A minibinder against a fungal serine hydrolase domain

The site on this target, a serine hydrolase domain-containing protein from Pezizomycotina, posed a mixed chemical problem. It combined an exposed strand edge, which needed backbone hydrogen-bond partners, with a broad nonpolar surface and a rim of polar loops. A binder had to cover the nonpolar groups without leaving the polar ones stranded. All structures and binding outcomes described here were computed, not measured.

Target sequence, possibly one domain of the protein: MRFLCLHGIGTNNKVLETQTAAMRAELSDEHTYDFVEGTIPWPKAPDLGPLFSDDDDYFSYFDPSGTLSLQRAISDLRRYIQVEGPFDGIIAFSQGATLASTFLLAEHGKLDRDQENYSSAFKCAIFLAAGYAWSFDALQNDEWVRVDKNSGLRIQIPTAHVWG

Starting binder, 89 residues: MKPKVTKELKKDDNGNPYLEIDIESDEGKIKNIIYGEENIDNLDEFKEVAEELQDEALDFLYEFTEVFFDLVESGEIDPESFKSDYEDF

In silico complex, binder last:
């Protein structure tokens, strides 16, 4: 399976490659992993510790202070998938999981109002230490509205949610 | 030190059934959310259902779950790296 991999806020591809290296070494060698880095320079996440140099570059996919920033990130992700895809699954950490979950929910509501036709390009998603998922319709109205089990919107491909 | 596996058949707010498989140890937690599947009581059944359906996605979720807990047990993964609250989306 071919996986799209999304890192956390104030991290980078090297951090997610390091965090997943032991798992990727033990998983089937038929799987491949595309690490896609955020484009917004960001301060180093405070919990990374000394293994990751303060002199390295760290990124965010979107600025959480602005709903347009997340809408732009979703549009950029859609374009990346159209150009570089298809992908079979997503592995996403923290803010990367917010981007992935918000994207999947937006694509379902946008491409198909009927659950019978929800056949995304993705077959599964892995959410590692996930943040909130956001309503895309609310983002378009400059509002932050959390999606949860009570919102009537669900990701209907197989998912694993990892937390501790 | 095998992870504890529990399952619940649930319905979302639209009445769609889904299977929730909770795999827990003292050091890490995974929740698998699978629409349209029934009758998974443990990790061995999860594997059998994935093989019977020839579902590449379920095969991966099983493999990922097994590898994660094996590496946590060996100490090759620190579960504090994934420390968070659960977000139900």
């Amino acid at each position: 399976m071919r996986f799209l991999c999304l890192h956390g806020i104030g991290t980078n591809n090297k951090v997610l490659e390091t965090q997943t290296a032991a798992m990727r070494a033990e998983l089937s060698d038929e799987h491949t992993y595309d690490f896609v880095e955020g484009t917004i320079p960001w301060p180093k996440a405070p919990d990374l510790g000394p293994l990751f140099s303060d002199d390295d570059d760290y990124f965010s996919y979107f600025d959480p202070s602005g709903t347009l920033s997340l809408q732009r990130a979703i549009s950029d992700l859609r374009r990346y998938i159209q150009v570089e895809g298809p992908f079979d699954g997503i592995i996403a950490f923290s803010q990367g999981a917010t981007l992935a979950s918000t994207f999947l929910l937006a694509e379902h509501g946008k491409l198909d109002r009927d659950q019978e036709n929800y056949s995304s390009a993705f077959k599964c998603a892995i959410f590692l230490a996930a943040g909130y998922a956001w309503s895309f319709d609310a983002l378009q109205n400059d509002e932050w509205v959390r999606v949860d089990k009570n919102s009537g919107l669900r990701i209907q491909i197989p998912t694993a949610h990892v937390w501790g | 030190m095998k992870p504890k596996v529990t399952k619940e058949l649930k319905k979302d707010d639209n009445g769609n059934p889904y299977l929730e498989i909770d795999i827990e140890s003292d050091e890490g937690k995974i929740k698998n959310i699978i629409y349209g599947e029934e009758n998974i009581d443990n990790l061995d059944e999860f594997k059998e259902v994935a093989e019977e359906l020839q579902d590449e996605a379920l095969d991966f979720l099983y493999e990922f779950t097994e590898v994660f807990f094996d590496l946590v047990e060996s100490g090759e993964i620190d579960p504090e790296s994934f420390k968070s609250d659960y977000e139900d989306f």

In the starting model, the binder's third strand paired with target Thr159, His161 and Trp163. Its second helix lay across the nonpolar surface, and its C-terminal loop reached toward target Phe127 and Ala130. Each design was made from, and compared with, the template, meaning the best binder so far. Mutations always refer to the binder.

Design 1. Y35W, in the loop after the third strand, and L61A, in the second helix, reduced predicted binding. Trp35 kept the tyrosine's contacts with target Arg154 and Gln156, reached Ile157 and hydrogen-bonded to the Ile155 backbone. Ala61, however, no longer reached target Pro158 and Thr159, and binder Asn14 lost its hydrogen bond to target Gly152. Lost nonpolar coverage may have outweighed the larger ring's gains, although the mutations were not tested separately. The starting binder remained the template.

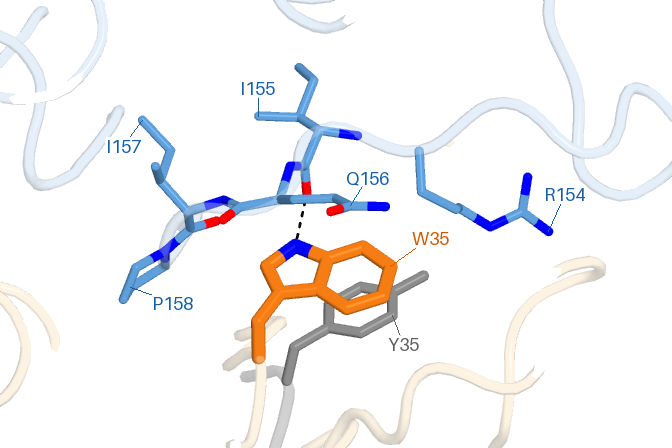
Y35W beside target Arg154 to Pro158, with the old side chain in gray, the new one in orange and target residues in blue. Throughout, dashed lines are the polar contacts of just the one model drawn; some don't hold up in repeat predictions, and the text doesn't count them.

Design 2. With L71R in the second helix, the binder was predicted to bind more weakly. Leu71 had rested against target Ala22, Met23 and Glu26; arginine gave up Met23 and formed a salt bridge with Glu26. Elsewhere, binder Leu61 gained contacts, but the hydrogen bonds from binder Lys29 and Asn14 to target Trp163 and Gly152 disappeared. Those distant changes may have mattered more than the local exchange, and the mutation was dropped.

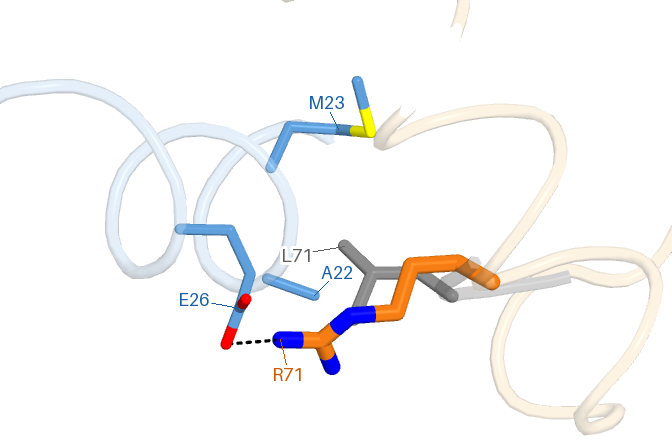
L71R with target Ala22, Met23 and Glu26.

Design 3. L58K, also in the second helix, left predicted binding essentially unchanged. Leucine had leaned on target Pro158, whereas lysine only grazed it. That contact apparently contributed little, as might be expected at the edge of an interface. The template kept Leu58.

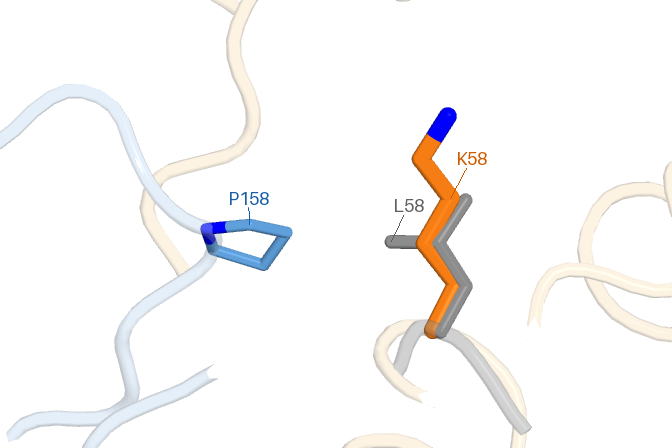
L58K next to target Pro158.

Design 4. F60M and L61E in the second helix, together with F89I at the C-terminus, sharply reduced predicted binding. The variant could not be placed reliably on the target, so its contacts were unknown. In the template, Phe60 had covered target Met1, Phe3, Leu27, His31 and Ile126, while Phe89 had sat among Ser101, Phe127, Ala130, Ala133 and His161. Removing both rings and putting a charge near target Pro158 probably disrupted nonpolar packing, but no single mutation could be blamed. None was kept.

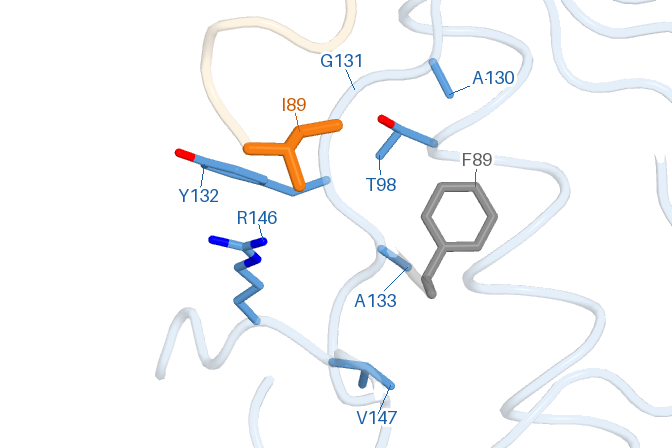
F89I, with the variant laid onto the earlier design's pose, near target Thr98, Ala130 to Ala133, Arg146 and Val147.

Design 5. Predicted affinity rose greatly with K31R in the third strand and E87K in the C-terminal loop. Arg31 preserved the backbone pairing with target His161, though it lacked the lysine's contact with Trp163 in this model. Glu87 had made no lasting contact, but Lys87 lay along target Ala130, Gly131 and Tyr132 and hydrogen-bonded to the Ala130 backbone. Lysine suits such a loop because its chain can lie against the surface while its amine donates to a carbonyl. The contacts pointed to position 87, without isolating its effect. Both mutations entered the template.

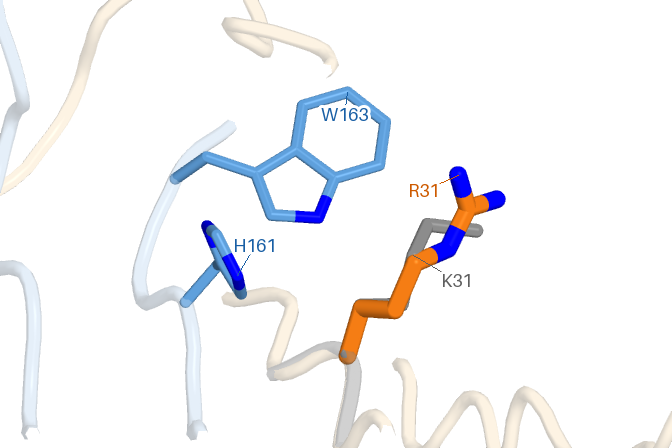
K31R beside target His161 and Trp163.

Design 6. The combination of N14Q, in the loop after the first strand, and L61Y, in the second helix, was predicted to bind far worse. No dependable model of the complex emerged. Asn14 had hydrogen-bonded to the target's Gly152 backbone, and Leu61 had fitted against Pro158 and Thr159. A tyrosine may have been too bulky there, or the longer glutamine may have misplaced its amide. The template was retained.

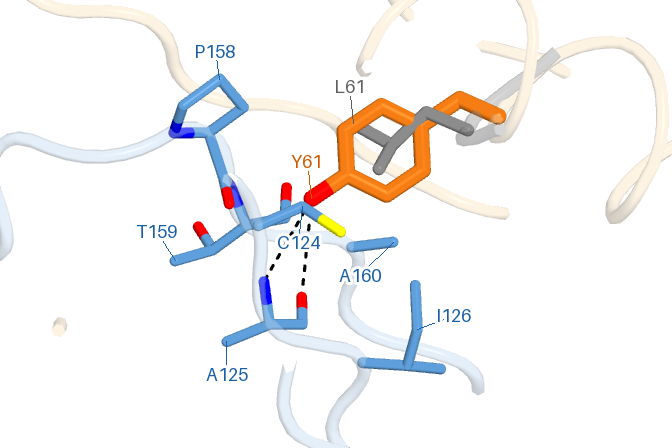
L61Y near target Cys124 to Ile126 and Pro158 to Ala160.

Design 7. I30L in the third strand, with K87E and F89Y in the C-terminal loop, caused a large fall in predicted affinity. Leu30 still touched target Val162, as isoleucine had, but the binder's tail came away. Glu87 lost the lysine's hydrogen bond and merely brushed target Tyr132, Tyr89 left the phenylalanine's pocket, and binder Asp88 lost its bonds to target Lys149 and Arg154. Glutamate cannot ordinarily donate to a carbonyl, and the pocket may have had no room or partner for a hydroxyl. All three mutations were discarded.

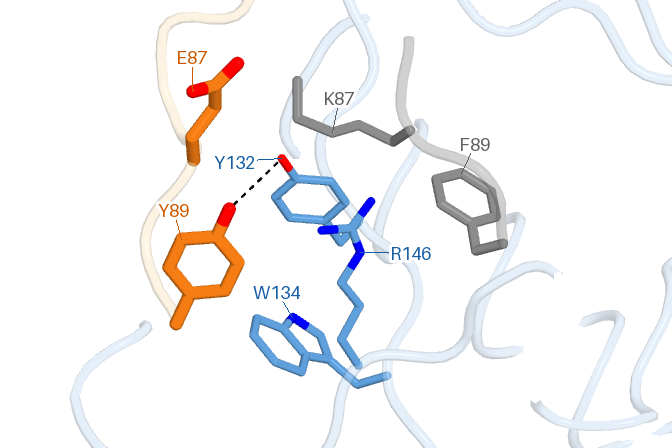
F89Y and K87E, with the old binder laid onto the new pose, near target Tyr132, Trp134 and Arg146.

Design 8. Y86S and D88Q, both in the C-terminal loop, reduced predicted binding. Tyr86 had rested on target His161 and Trp163, whereas serine found no regular partner. Asp88 had made a backbone hydrogen bond with target Lys149 and a salt bridge with Arg154; Gln88 only skimmed target Ile9, in a different part of the protein. Binder Lys87 also lost its hold on target Ala130. The ring, the charge or both apparently helped seat the tail, and the template kept them.

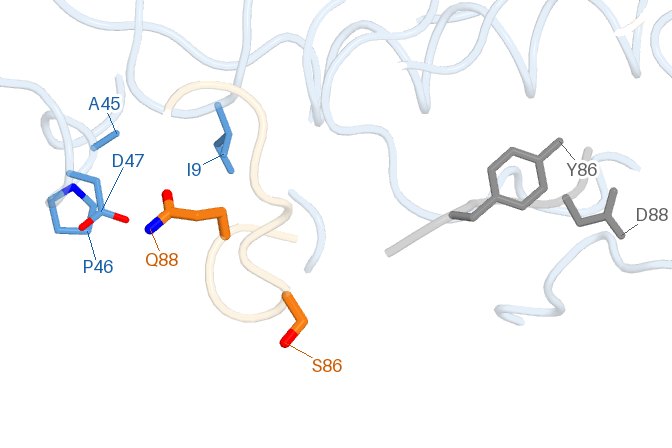
D88Q and Y86S, with the old binder laid onto the new pose, near target Ile9, Ala45, Pro46 and Asp47.

Design 9. With L61V and F68R in the second helix and D88T in the tail, the binder was predicted to bind much more weakly. Val61 kept target Pro158 and Thr159 and added Ala160. Arg68 kept Val162 and added Met23, but this put a charge against nonpolar side chains. Thr88 lost the aspartate's bonds to target Lys149 and Arg154, and the strand pairing at target Trp163 was also lost. The misplaced charge and the loosened tail were both plausible causes. Nothing was carried forward.

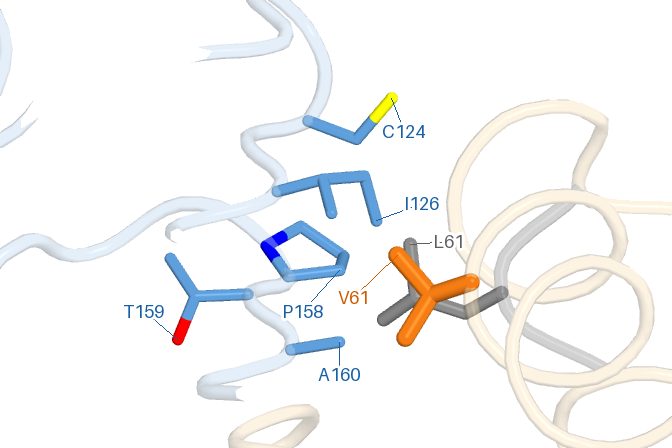
L61V among target Cys124, Ile126 and Pro158 to Ala160.

Design 10. G28V, in the turn before the third strand, improved predicted binding. Glycine had lain just within reach of target Trp163, and valine made similarly faint contacts extending to Val162 and Gly164. Binder Phe68 gained target Met23, while binder Glu63 lost a hydrogen bond to target His31. These small shifts did not clearly explain the gain, though valine may have stiffened the approach to the paired strand. Val28 joined the template.

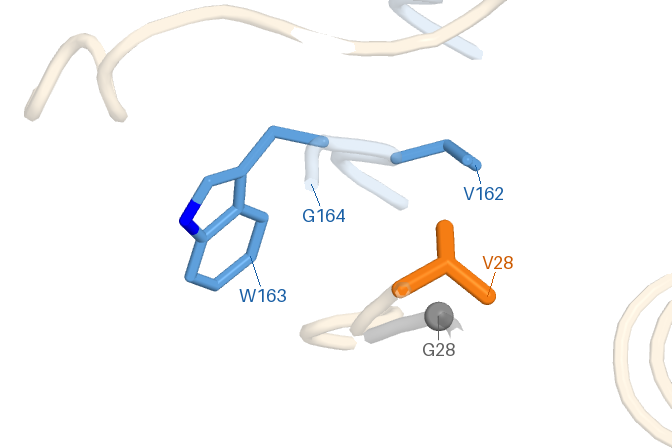
G28V beside target Val162, Trp163 and Gly164.

Design 11. Predicted binding was about the same after Y86F in the C-terminal loop. Phenylalanine lay against target His161 and Trp163 just as tyrosine had, suggesting that the ring supplied the interaction and the hydroxyl was dispensable. Tyr86 stayed in the template.

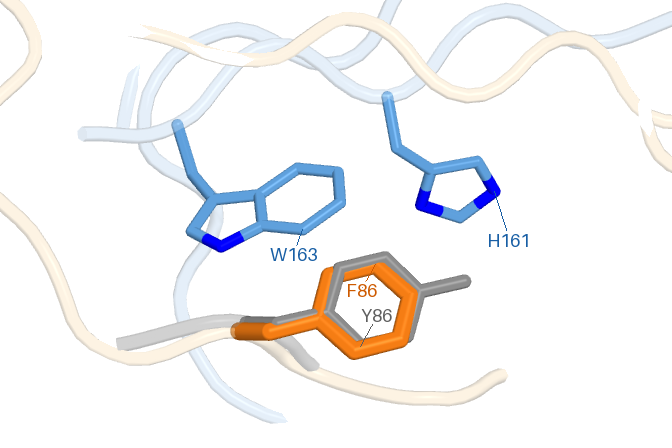
Y86F against target His161 and Trp163.

Design 12. D12N in the first strand, L71K in the second helix and D85R in the tail together left predicted affinity roughly level. Asn12 drew back from target Arg154, and position 85 stayed peripheral to Ala130 and Trp163. Lys71, like the arginine in design 2, traded target Met23 for a salt bridge with Glu26, while binder Tyr35 gained contacts with target Ile155 and Ile157. A positive charge at 71 could therefore be tolerated, at least in this combination, but offered no evident advantage. The template did not change.

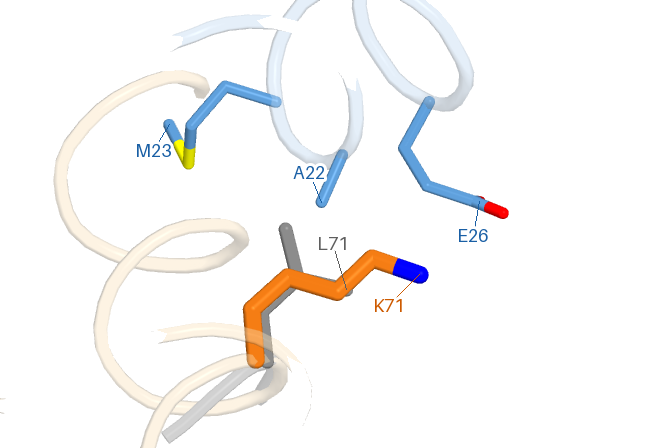
L71K with target Ala22, Met23 and Glu26.

Design 13. A binder carrying D13S in the loop after the first strand, I21E in the second strand and E27K in the following turn was predicted to bind more tightly. Ser13 kept the aspartate's contact with target Asn150 and added a hydrogen bond to the Gly152 backbone, a role suited to a short hydroxyl side chain. Position 21 remained away from the target, and position 27 remained marginal to target Gly164. Binder Gln54 and Ala57 also met target Pro158, and binder Leu61 reached target Cys124. Ser13 offered the most direct explanation, but the credit belonged to the set, which became the new template.

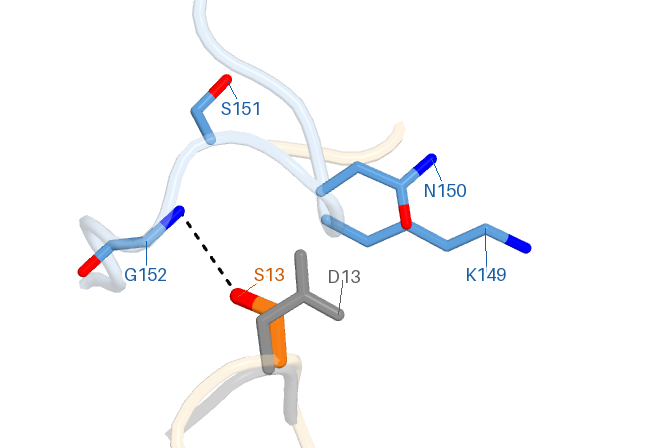
D13S beside target Lys149, Asn150, Ser151 and Gly152.

Design 14. Predicted affinity fell with Y35E after the third strand, F60L in the second helix and Y86W in the tail. Glu35 replaced the tyrosine's hydrogen bond to target Arg154 with a salt bridge, and Trp86 kept target His161 and Trp163. Leu60 retained target Met1 and Phe3 and reached Cys124, but lost Leu27, His31 and Ile126. The smaller side chain probably left that patch underfilled, although binder Phe82 and Lys87 lost contacts too. The mutations were set aside.

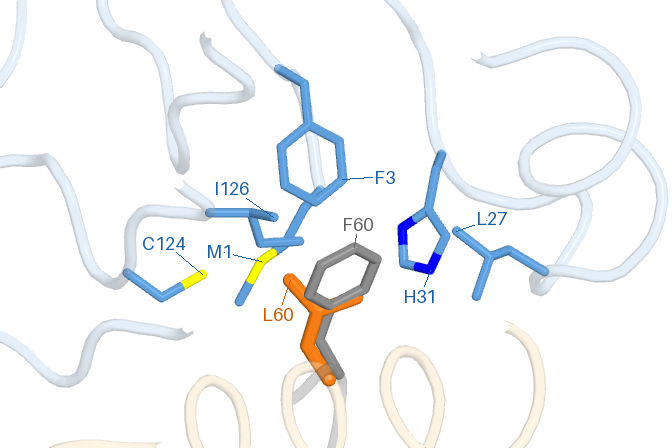
F60L among target Met1, Phe3, Leu27, His31, Cys124 and Ile126.

Design 15. K83D, in the C-terminal loop, made no appreciable difference to predicted binding. Both side chains stayed at the fringe of target Gly164, so the reversed charge presumably had little to act on. Lys83 was retained.

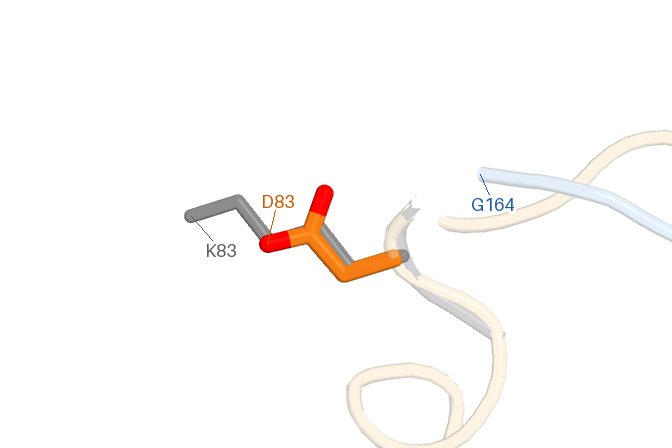
K83D near target Gly164.

Design 16. With L71I in the second helix, E76K in the loop beyond it and Y86S in the tail, the binder was predicted to bind worse. Ile71 kept target Ala22 and Met23 but lost Glu26, which formed a salt bridge with the previously peripheral position 76. Ser86 kept target Trp163 but lost His161, and binder Ser13 moved its hydrogen bond from target Gly152 to Ser151. As in design 8, removing the ring at 86 may have been costly, though it was again not tested alone. The template stood.

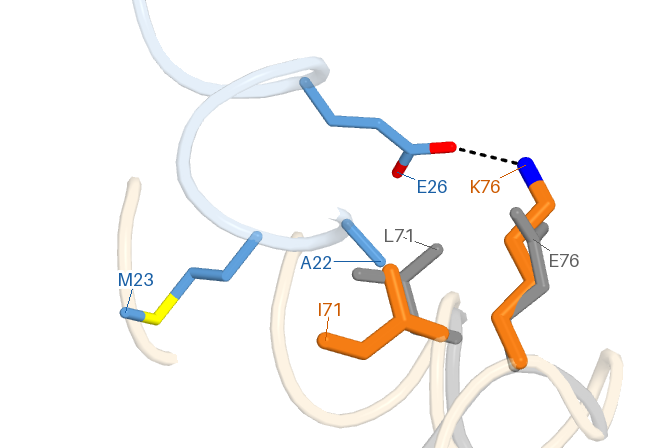
L71I and E76K beside target Ala22, Met23 and Glu26.

Design 17. A57R in the second helix and K87F in the tail reduced predicted binding. Arg57 kept the alanine's contacts with target Lys123 and Pro158, but brought a positive charge close to that lysine. Phe87 still covered target Gly131 and Tyr132, yet lost Ala130 and its hydrogen bond. This was consistent with position 87 needing a donor as well as a surface for packing, although repulsion at 57 could also have contributed. Neither mutation was kept.

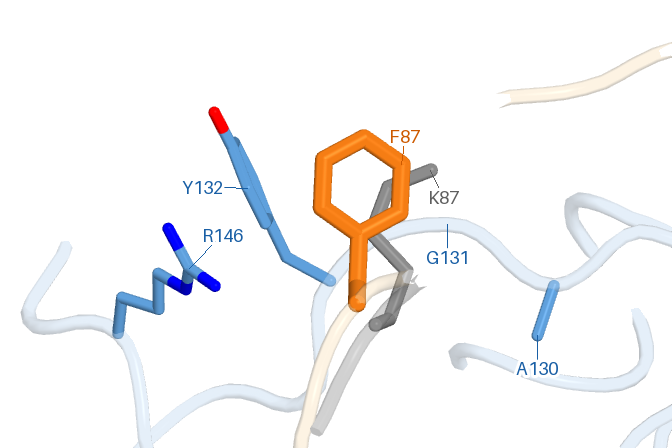
K87F near target Ala130, Gly131, Tyr132 and Arg146.

Design 13 was the best overall, carrying D13S, I21E, E27K, G28V, K31R and E87K. It was predicted to bind far better than the starting binder, and its interface was modelled with confidence.

Final binder: MKPKVTKELKKDSNGNPYLEEDIESDKVKIRNIIYGEENIDNLDEFKEVAEELQDEALDFLYEFTEVFFDLVESGEIDPESFKSDYKDF

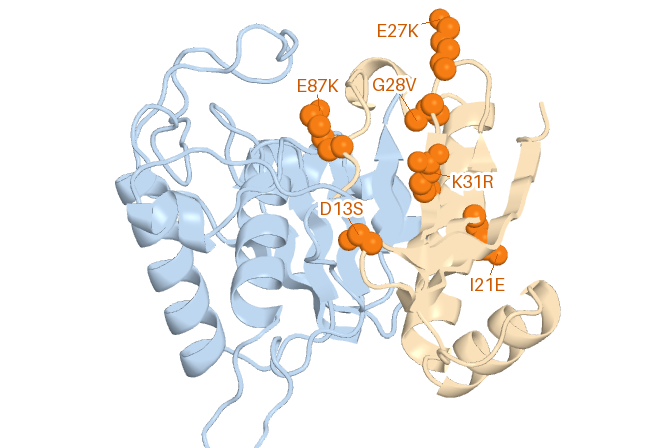
The final complex, with the target in pale blue, the binder in pale orange and side chains that differ from the start as orange spheres.

The predictions favored a binder whose residues 29, 31 and 33 paired through their backbones with target Trp163, His161 and Thr159, preceded by valine rather than glycine at 28. Beside that strand, the nonpolar surface was covered by binder Phe60, Leu61, Phe64, Val67, Phe68, Leu71 and Phe82. Every design that replaced Phe60, Leu61 or Phe68 had weaker predicted binding, although each carried other mutations too.

In the binder's tail, the predictions favored phenylalanine or tyrosine at 86, lysine at 87 for the target's Ala130 backbone, aspartate at 88 near target Lys149, and phenylalanine in the pocket at 89. At the rim, they favored small hydrogen-bonding residues, Ser13 and Asn14, facing target Gly152. Positions 58 and 83 tolerated changes of charge. The predictions argued against shrinking or charging the central nonpolar residues and against dislodging the tail, and new salt bridges to target Glu26 or Arg154 never came with a predicted gain when introduced at positions 35, 71 or 76.